# Antibody Fv variants against a Campylobacterota DUF2958 domain-containing protein

Target sequence: MSKLIPQTLRSNIPDLCETEGSTNPLCHVKLFTPDSNWTWFIIEFSKADAKTCYGYVQGMDSELGYFTLEELESIHGPLGLAIERDISFTPTPLAQIKKDEHESR

Starting Fv, numbered sequentially along each chain: VH: EVQLVQSGAEVKKPGESLKISCKGSGYISRDSFFGWVRQMPGKGLEWMGDILPLSSVTYYSEKFKVQVTISADKSISTAYLQWSSLKASDTAMYYCARIEDRRKRMYSYWGQGTLVTVSS VL: DIVMTQTPLSLSVTPGQPASISCRSSQSLLANDGKNVLHWYLQKPGQSPQLLIYEASNRYEGVPDRFSGSGSGTDFTLKISRVEAEDVGVYYCMQSRGLLRTFGQGTKVEIK

Predicted starting complex, target first:
Amino acid sequence: MSKLIPQTLRSNIPDLCETEGSTNPLCHVKLFTPDSNWTWFIIEFSKADAKTCYGYVQGMDSELGYFTLEELESIHGPLGLAIERDISFTPTPLAQIKKDEHESR
Amino acid sequence: EVQLVQSGAEVKKPGESLKISCKGSGYISRDSFFGWVRQMPGKGLEWMGDILPLSSVTYYSEKFKVQVTISADKSISTAYLQWSSLKASDTAMYYCARIEDRRKRMYSYWGQGTLVTVSS
Amino acid sequence: DIVMTQTPLSLSVTPGQPASISCRSSQSLLANDGKNVLHWYLQKPGQSPQLLIYEASNRYEGVPDRFSGSGSGTDFTLKISRVEAEDVGVYYCMQSRGLLRTFGQGTKVEIK
């Protein structure tokens, strides 16, 4: 079972497609590369496979899309560091995430 | 333009296995579900299940959950529908369909159908 | 599973006259975004299904404006203001609220 999303948080994350159509869903989990500039904000998490996520990805570009915890667990940055969860992050509306992104650059 | 091209018609005997395919071509959103829909002769449309090729996460109709296997190969944008042991009652037209965009909830694209005939 | 019920199951229409098809669901199809996740498809004779109306009331690209959808919650209607020969076929409603999908039984529309 992936450590990137603790079991205690999973029940509060909408199932896959539950926020489909929403213009401003909540981002429940923030994952990031500690040794590069990638960030994943999880909006939905599949109860069927406990692997598939839908969320907002900030990297070379920023976009919404699907990704998997298995994929994220395989990623290591330039210094060999694994992806980490921001434990200080609280559920935040997507619009606020986008606003904060634009203001920081 | 998005097109879904299904494998050709099949004539099979009860007890045989079968795997039919649906290949997407043209520009397709990075993440979109394939669906499989059955239409028995003279009958209506029945949803069988959906698959997201990116992760292979699959959602089945309860009716079909143990009768078929849905799979995908994302590298060739292809979804599959598979039986381990066909029955005469599996005789039907099988359509694949695809959601236009990962934010949509309806099938916008349909394959031409694959006729499967199971008889002794 | 959400059960979808269409009425009538068959409809004969004089060319140029209106047609109306009802679709009812066993549960509300109103999603969190305020949209009704109910779609209408037409399967013309010998053809694959094609999308007509999505999310209860939006015409898909290329669909003539004589087709309109309405309704909310559990009760939905497809209307054809003036039926033409090319409208012959079987009409299906489909719900896709959440992760599972369900078709109605279909309504066969014929010209008399």

All structures and binding effects described here are computed predictions rather than experimental measurements.

## CDR-H1 and the CDR3 loops

The first design combines VH F33W in CDR-H1 with VH R102G in CDR-H3, and predicted affinity increases. Where VH F33 only grazes target L16, C17 and Y66, the larger tryptophan rests against L16 and Y66. Glycine at VH 102 gives up the arginine's hydrogen bond to the target L64 backbone and its contacts with G65 and Y66, while VH R30 gains a hydrogen bond to the target Y66 backbone. Better aromatic packing may outweigh the losses, although this comparison cannot separate the edits. Both enter the parent sequence, the best design so far and the basis for the next.

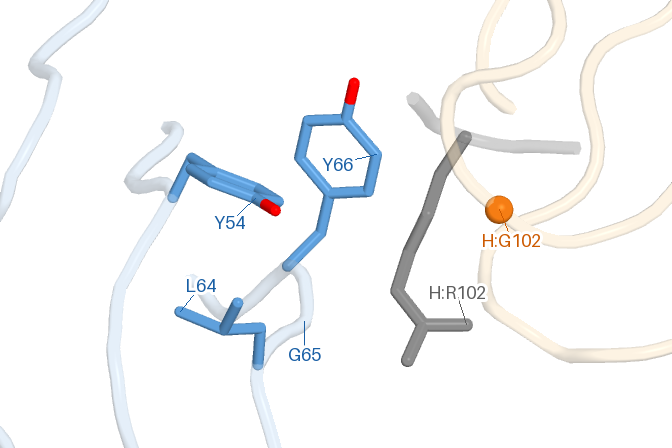
VH R102G near target Y54, L64, G65 and Y66, with the old side chain in gray, the new one in orange and target residues in blue. In every panel, a dashed line is a polar contact in that particular model; the text follows the consensus of the predictions, so the two can differ.

VL G98D, in CDR-L3, leaves the ranking about the same. The glycine backbone forms a hydrogen bond to target E20, whereas the aspartate makes no lasting contact. VH R103 now lies against target E20, which may offset that loss. The parent sequence keeps glycine.

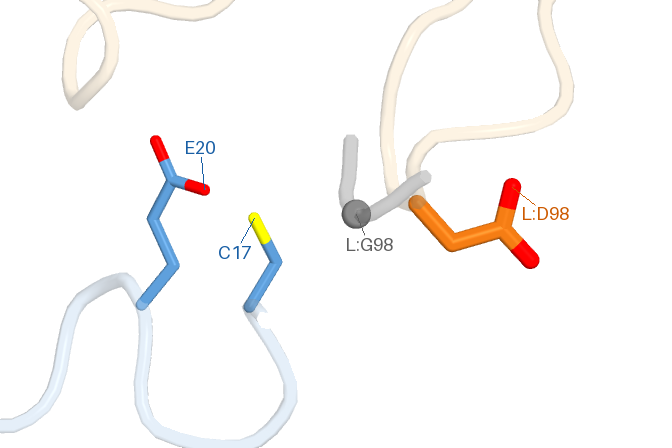
VL G98D with target C17 and E20.

## CDR-H2

Together, VH L52I and VH Y59V are predicted to destabilize the complex greatly. In the parent sequence, VH L52 rests on target Y66, and VH Y59 touches target L16 and A48 while hydrogen bonding to S46. The variant cannot be placed reliably on the target, so its contacts are unknown. Altered branching at VH 52 or loss of the tyrosine's reach and hydroxyl could each contribute, and neither edit is kept.

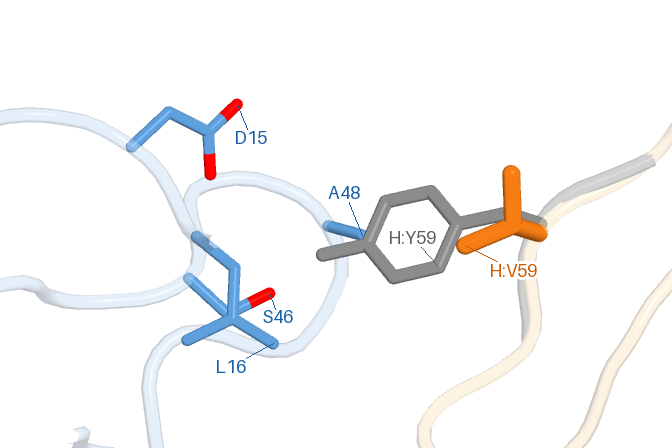
VH Y59V, superimposed on the parent's pose, with target D15, L16, S46 and A48.

With VH S55L, predicted affinity decreases sharply. The serine sits against target T52, a strand residue, and hydrogen bonds to it. Leucine has no hydroxyl and needs more room, so the position probably favors a small polar side chain, though the variant yields no dependable binding geometry to confirm this. Serine is retained.

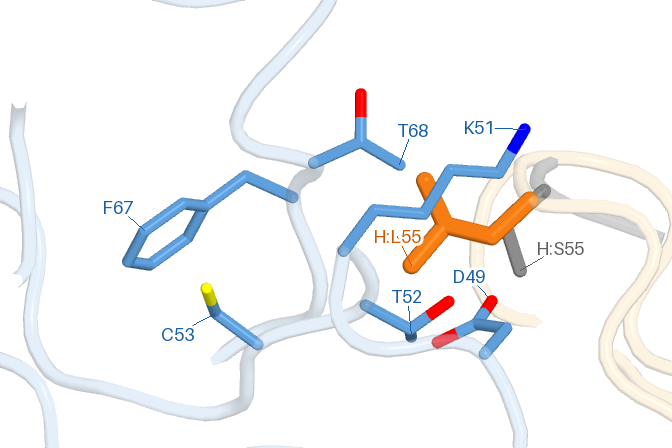
VH S55L, overlaid on the parent's pose, with target D49, K51, T52, C53, F67 and T68.

## CDR-H3 and the light-chain loops

The design carrying VH R103L and VL S96D ranks lower. VH R103 forms a salt bridge with target E44 and leans on Y54, and leucine maintains neither interaction. VL S96 has no persistent contact, but aspartate there puts a negative charge near target E20. Both edits plausibly make the binder a poorer match for this acidic surface, in unknown proportions, and both are dropped.

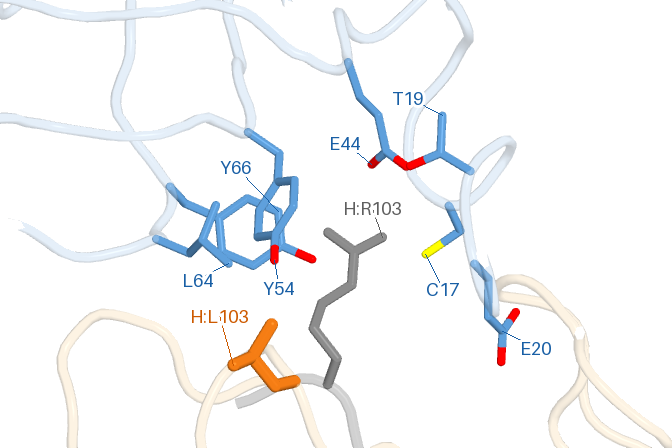
VH R103L among target residues including E20, E44, Y54 and Y66.

For VL L99K, the predicted effect is positive. Leucine at this CDR-L3 position touches target L16 and C17. Lysine preserves the C17 contact and also lies along target D15, forming a salt bridge with it. Its hydrocarbon stem and charged tip appear to suit a loop offering both nonpolar and acidic groups. Elsewhere, VH V57 gains contact with target L16 and VH R103 with target E20, while VH W33 loses target L16 and VH Y59 loses target S46 and A48. The edit joins the parent sequence.

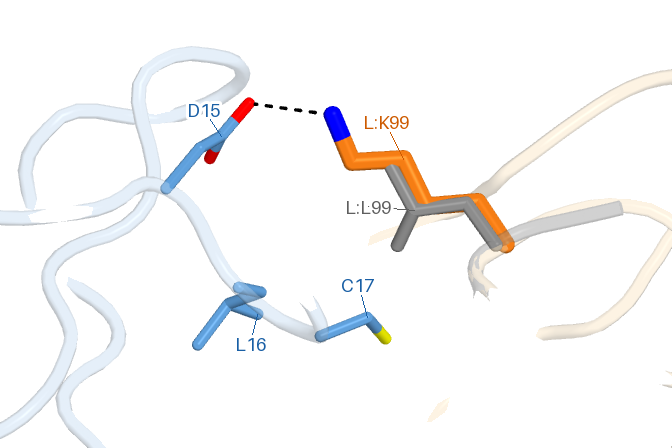
VL L99K beside target D15, L16 and C17.

VL A31L, in CDR-L1, is predicted to stabilize the complex. Alanine makes no consistent contact, whereas leucine reaches target E20 and G21, probably covering loop surface that a methyl group cannot. VH L54 also gains contact with target F67, and VH R103 no longer touches target E20. This edit is carried forward.

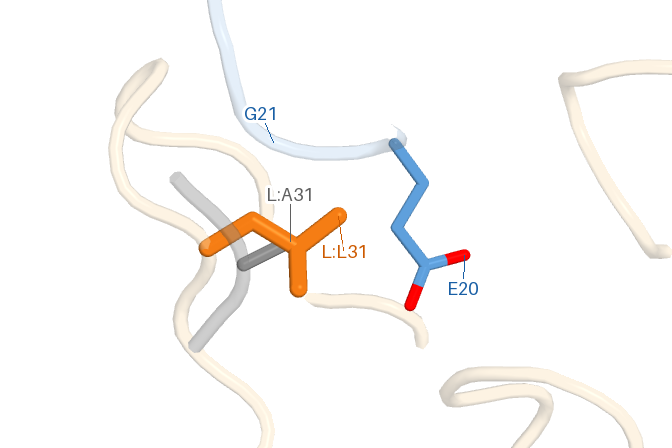
VL A31L beside target E20 and G21.

At the adjacent position, VL N32S leaves predicted affinity essentially unchanged. The asparagine brushes target G21, and serine hydrogen bonds to that residue's backbone. The new bond may do little more than replace one with water. The parent sequence stays as it is.

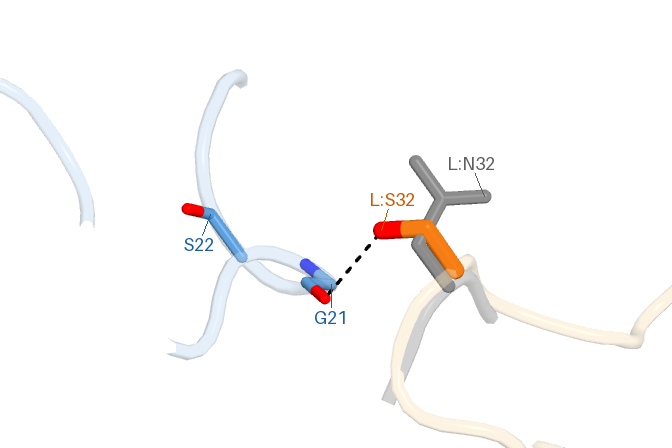
VL N32S with target G21 and S22.

## The heavy-chain face

A design pairing VH D31N with VH V57L ranks about level with the parent sequence. Asparagine reproduces the aspartate's contacts with target G65 and Y66, including the hydrogen bond to the Y66 backbone, which suggests that the charge is dispensable. Leucine at VH 57 still meets target D49 and T52 but loses L16. Both edits may be tolerated, though opposing effects cannot be excluded, and neither is adopted.

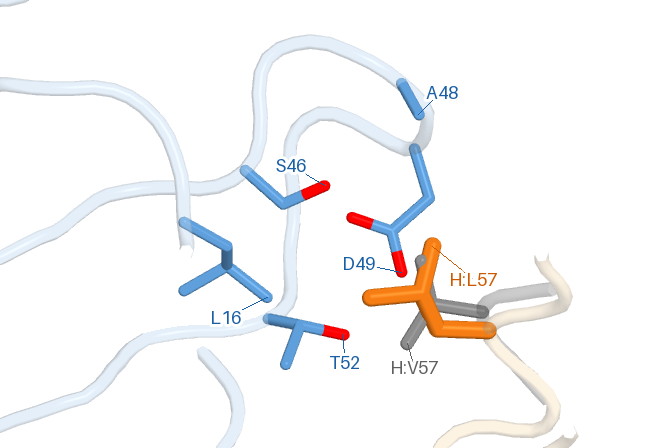
VH V57L with target L16, S46, A48, D49 and T52.

VH V57R has a strongly negative predicted effect. Arginine hydrogen bonds to target S46 and stays against D49, but gives up the valine's contacts with target L16 and T52. No salt bridge appears despite the nearby aspartate. Given the apparent tolerance of leucine, this site seems to favor a modest aliphatic side chain over a long, charged one. Valine remains.

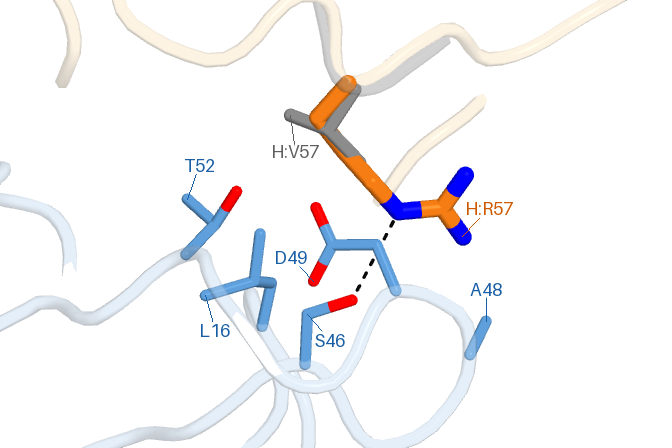
VH V57R with target L16, S46, A48, D49 and T52.

The predicted effect of VH G102W is roughly neutral. Glycine has only glancing contact with target Y66, while tryptophan settles against target Y54 and L64. The contacts do not explain why this added packing brings no benefit, and the parent sequence keeps glycine.

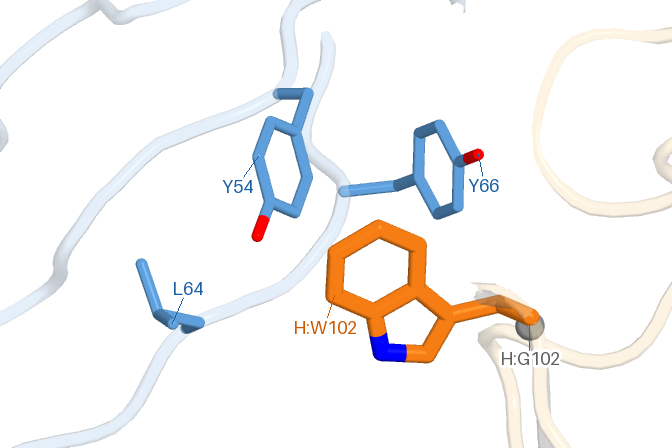
VH G102W near target Y54, L64 and Y66.

## Around target E20, G21 and Y66

With VL L31N, predicted affinity decreases. Asparagine still touches target G21 but loses the leucine's contact with E20, and VH V57 separates from target D49. Leucine thus outranks both the smaller alanine and the similarly sized asparagine, suggesting that reach and nonpolar character both matter. Leucine is kept.

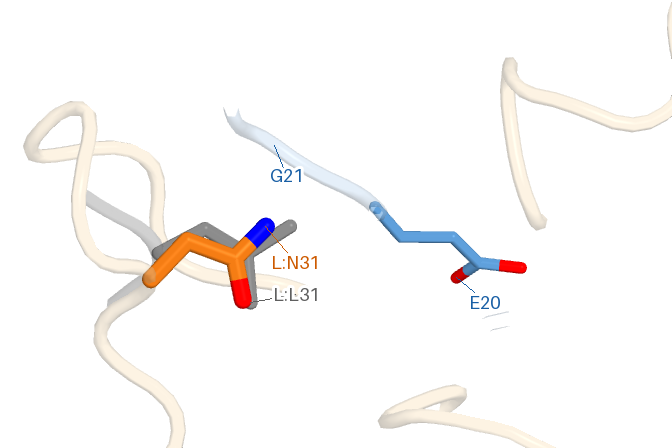
VL L31N beside target E20 and G21.

The VH L52G design ranks far lower. Removing the side chain abolishes its contact with target Y66. Although VH P53 now meets that tyrosine, VH W33 loses it, VH D31 loses target G65, and the hydrogen bond from VH S55 to target T52 disappears. The leucine therefore seems to help seat both CDR-H1 and CDR-H2, and glycine's flexibility may add to the disruption. The edit is rejected.

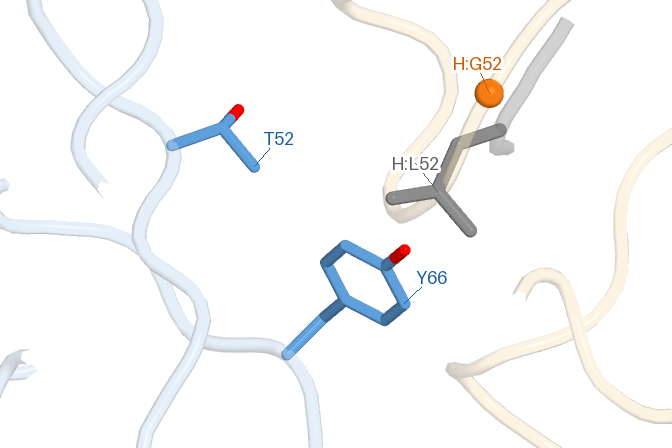
VH L52G with target T52 and Y66.

VH R105K, in CDR-H3, makes no appreciable difference to predicted affinity. Arginine only skims target E20, whereas lysine forms a salt bridge with it. Since both are positively charged, the overall electrostatic attraction may be similar. The parent sequence retains arginine.

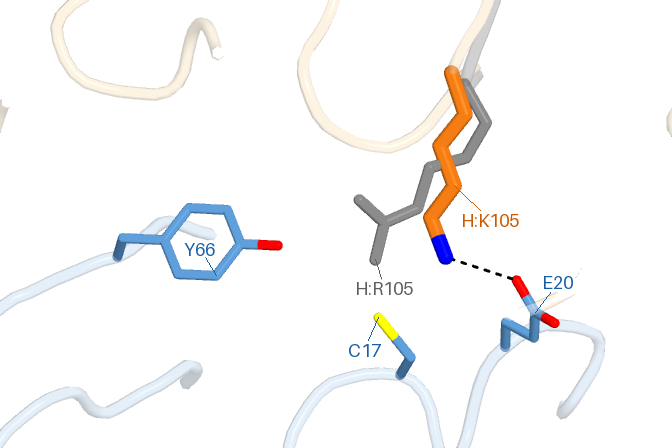
VH R105K near target C17, E20 and Y66.

VH W33V is predicted to destabilize the complex. Tryptophan lies against target Y66, but valine makes no sustained contact, presumably because it is too short. VH D31 also loses target G65, and VH V57 loses target T52. This single edit supports a role for a large ring at VH 33, and tryptophan stays.

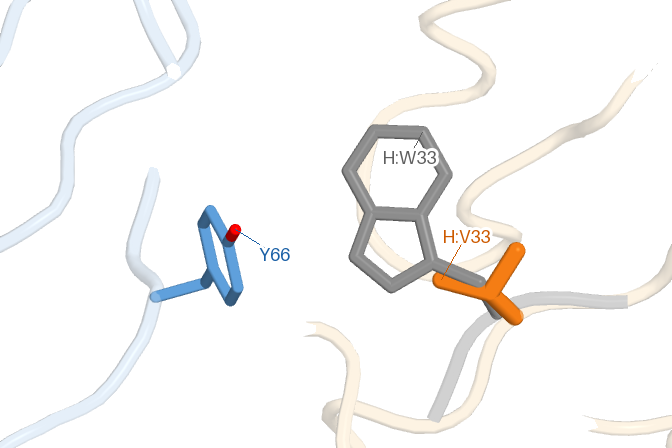
VH W33V beside target Y66.

## The assembled interface

The best design overall carries VH F33W, VH R102G, VL A31L and VL L99K. It ranks far higher than the starting Fv, and its interface is predicted with confidence.

Final sequence: VH: EVQLVQSGAEVKKPGESLKISCKGSGYISRDSWFGWVRQMPGKGLEWMGDILPLSSVTYYSEKFKVQVTISADKSISTAYLQWSSLKASDTAMYYCARIEDGRKRMYSYWGQGTLVTVSS VL: DIVMTQTPLSLSVTPGQPASISCRSSQSLLLNDGKNVLHWYLQKPGQSPQLLIYEASNRYEGVPDRFSGSGSGTDFTLKISRVEAEDVGVYYCMQSRGKLRTFGQGTKVEIK

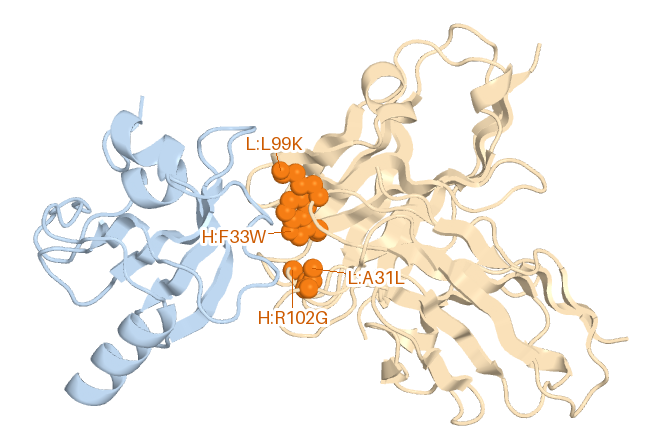
The final complex, with the target in pale blue, the binder in pale orange and side chains that differ from the start as orange spheres.

The predictions favor a binder that surrounds target Y66 with nonpolar side chains: a large aromatic residue at VH 33 and leucine at VH 52, accompanied by VH L54, which extends to target F67 and T68. Polar residues complete this patch. VH R30 and VH D31 hydrogen bond to the target Y66 backbone, a role asparagine also appears to fill at VH 31, and VH R30 pairs with target E71. Near target T52, the preferred residues are a small hydrogen-bonding serine at VH 55 and a compact aliphatic residue at VH 57.

Around this core, the models favor positive charge where it meets an acidic partner, as VL K99 does with target D15 and, less certainly, VH R103 with target E44. The target loop at E20 and G21 is best matched by leucine at VL 31, alongside backbone hydrogen bonds from VL D33 and VL G98.

The predictions argue against removing bulk at VH 33 or VH 52, or placing leucine at VH 55, arginine at VH 57 or asparagine at VL 31. An acidic residue at VL 96 and valine at VH 59 are also suspect, although each appears only in a paired edit. Added contacts at VL 32, VH 102 and VH 105 bring no clear predicted gain, so preserving the fit around target Y66 and T52 takes priority over adding them.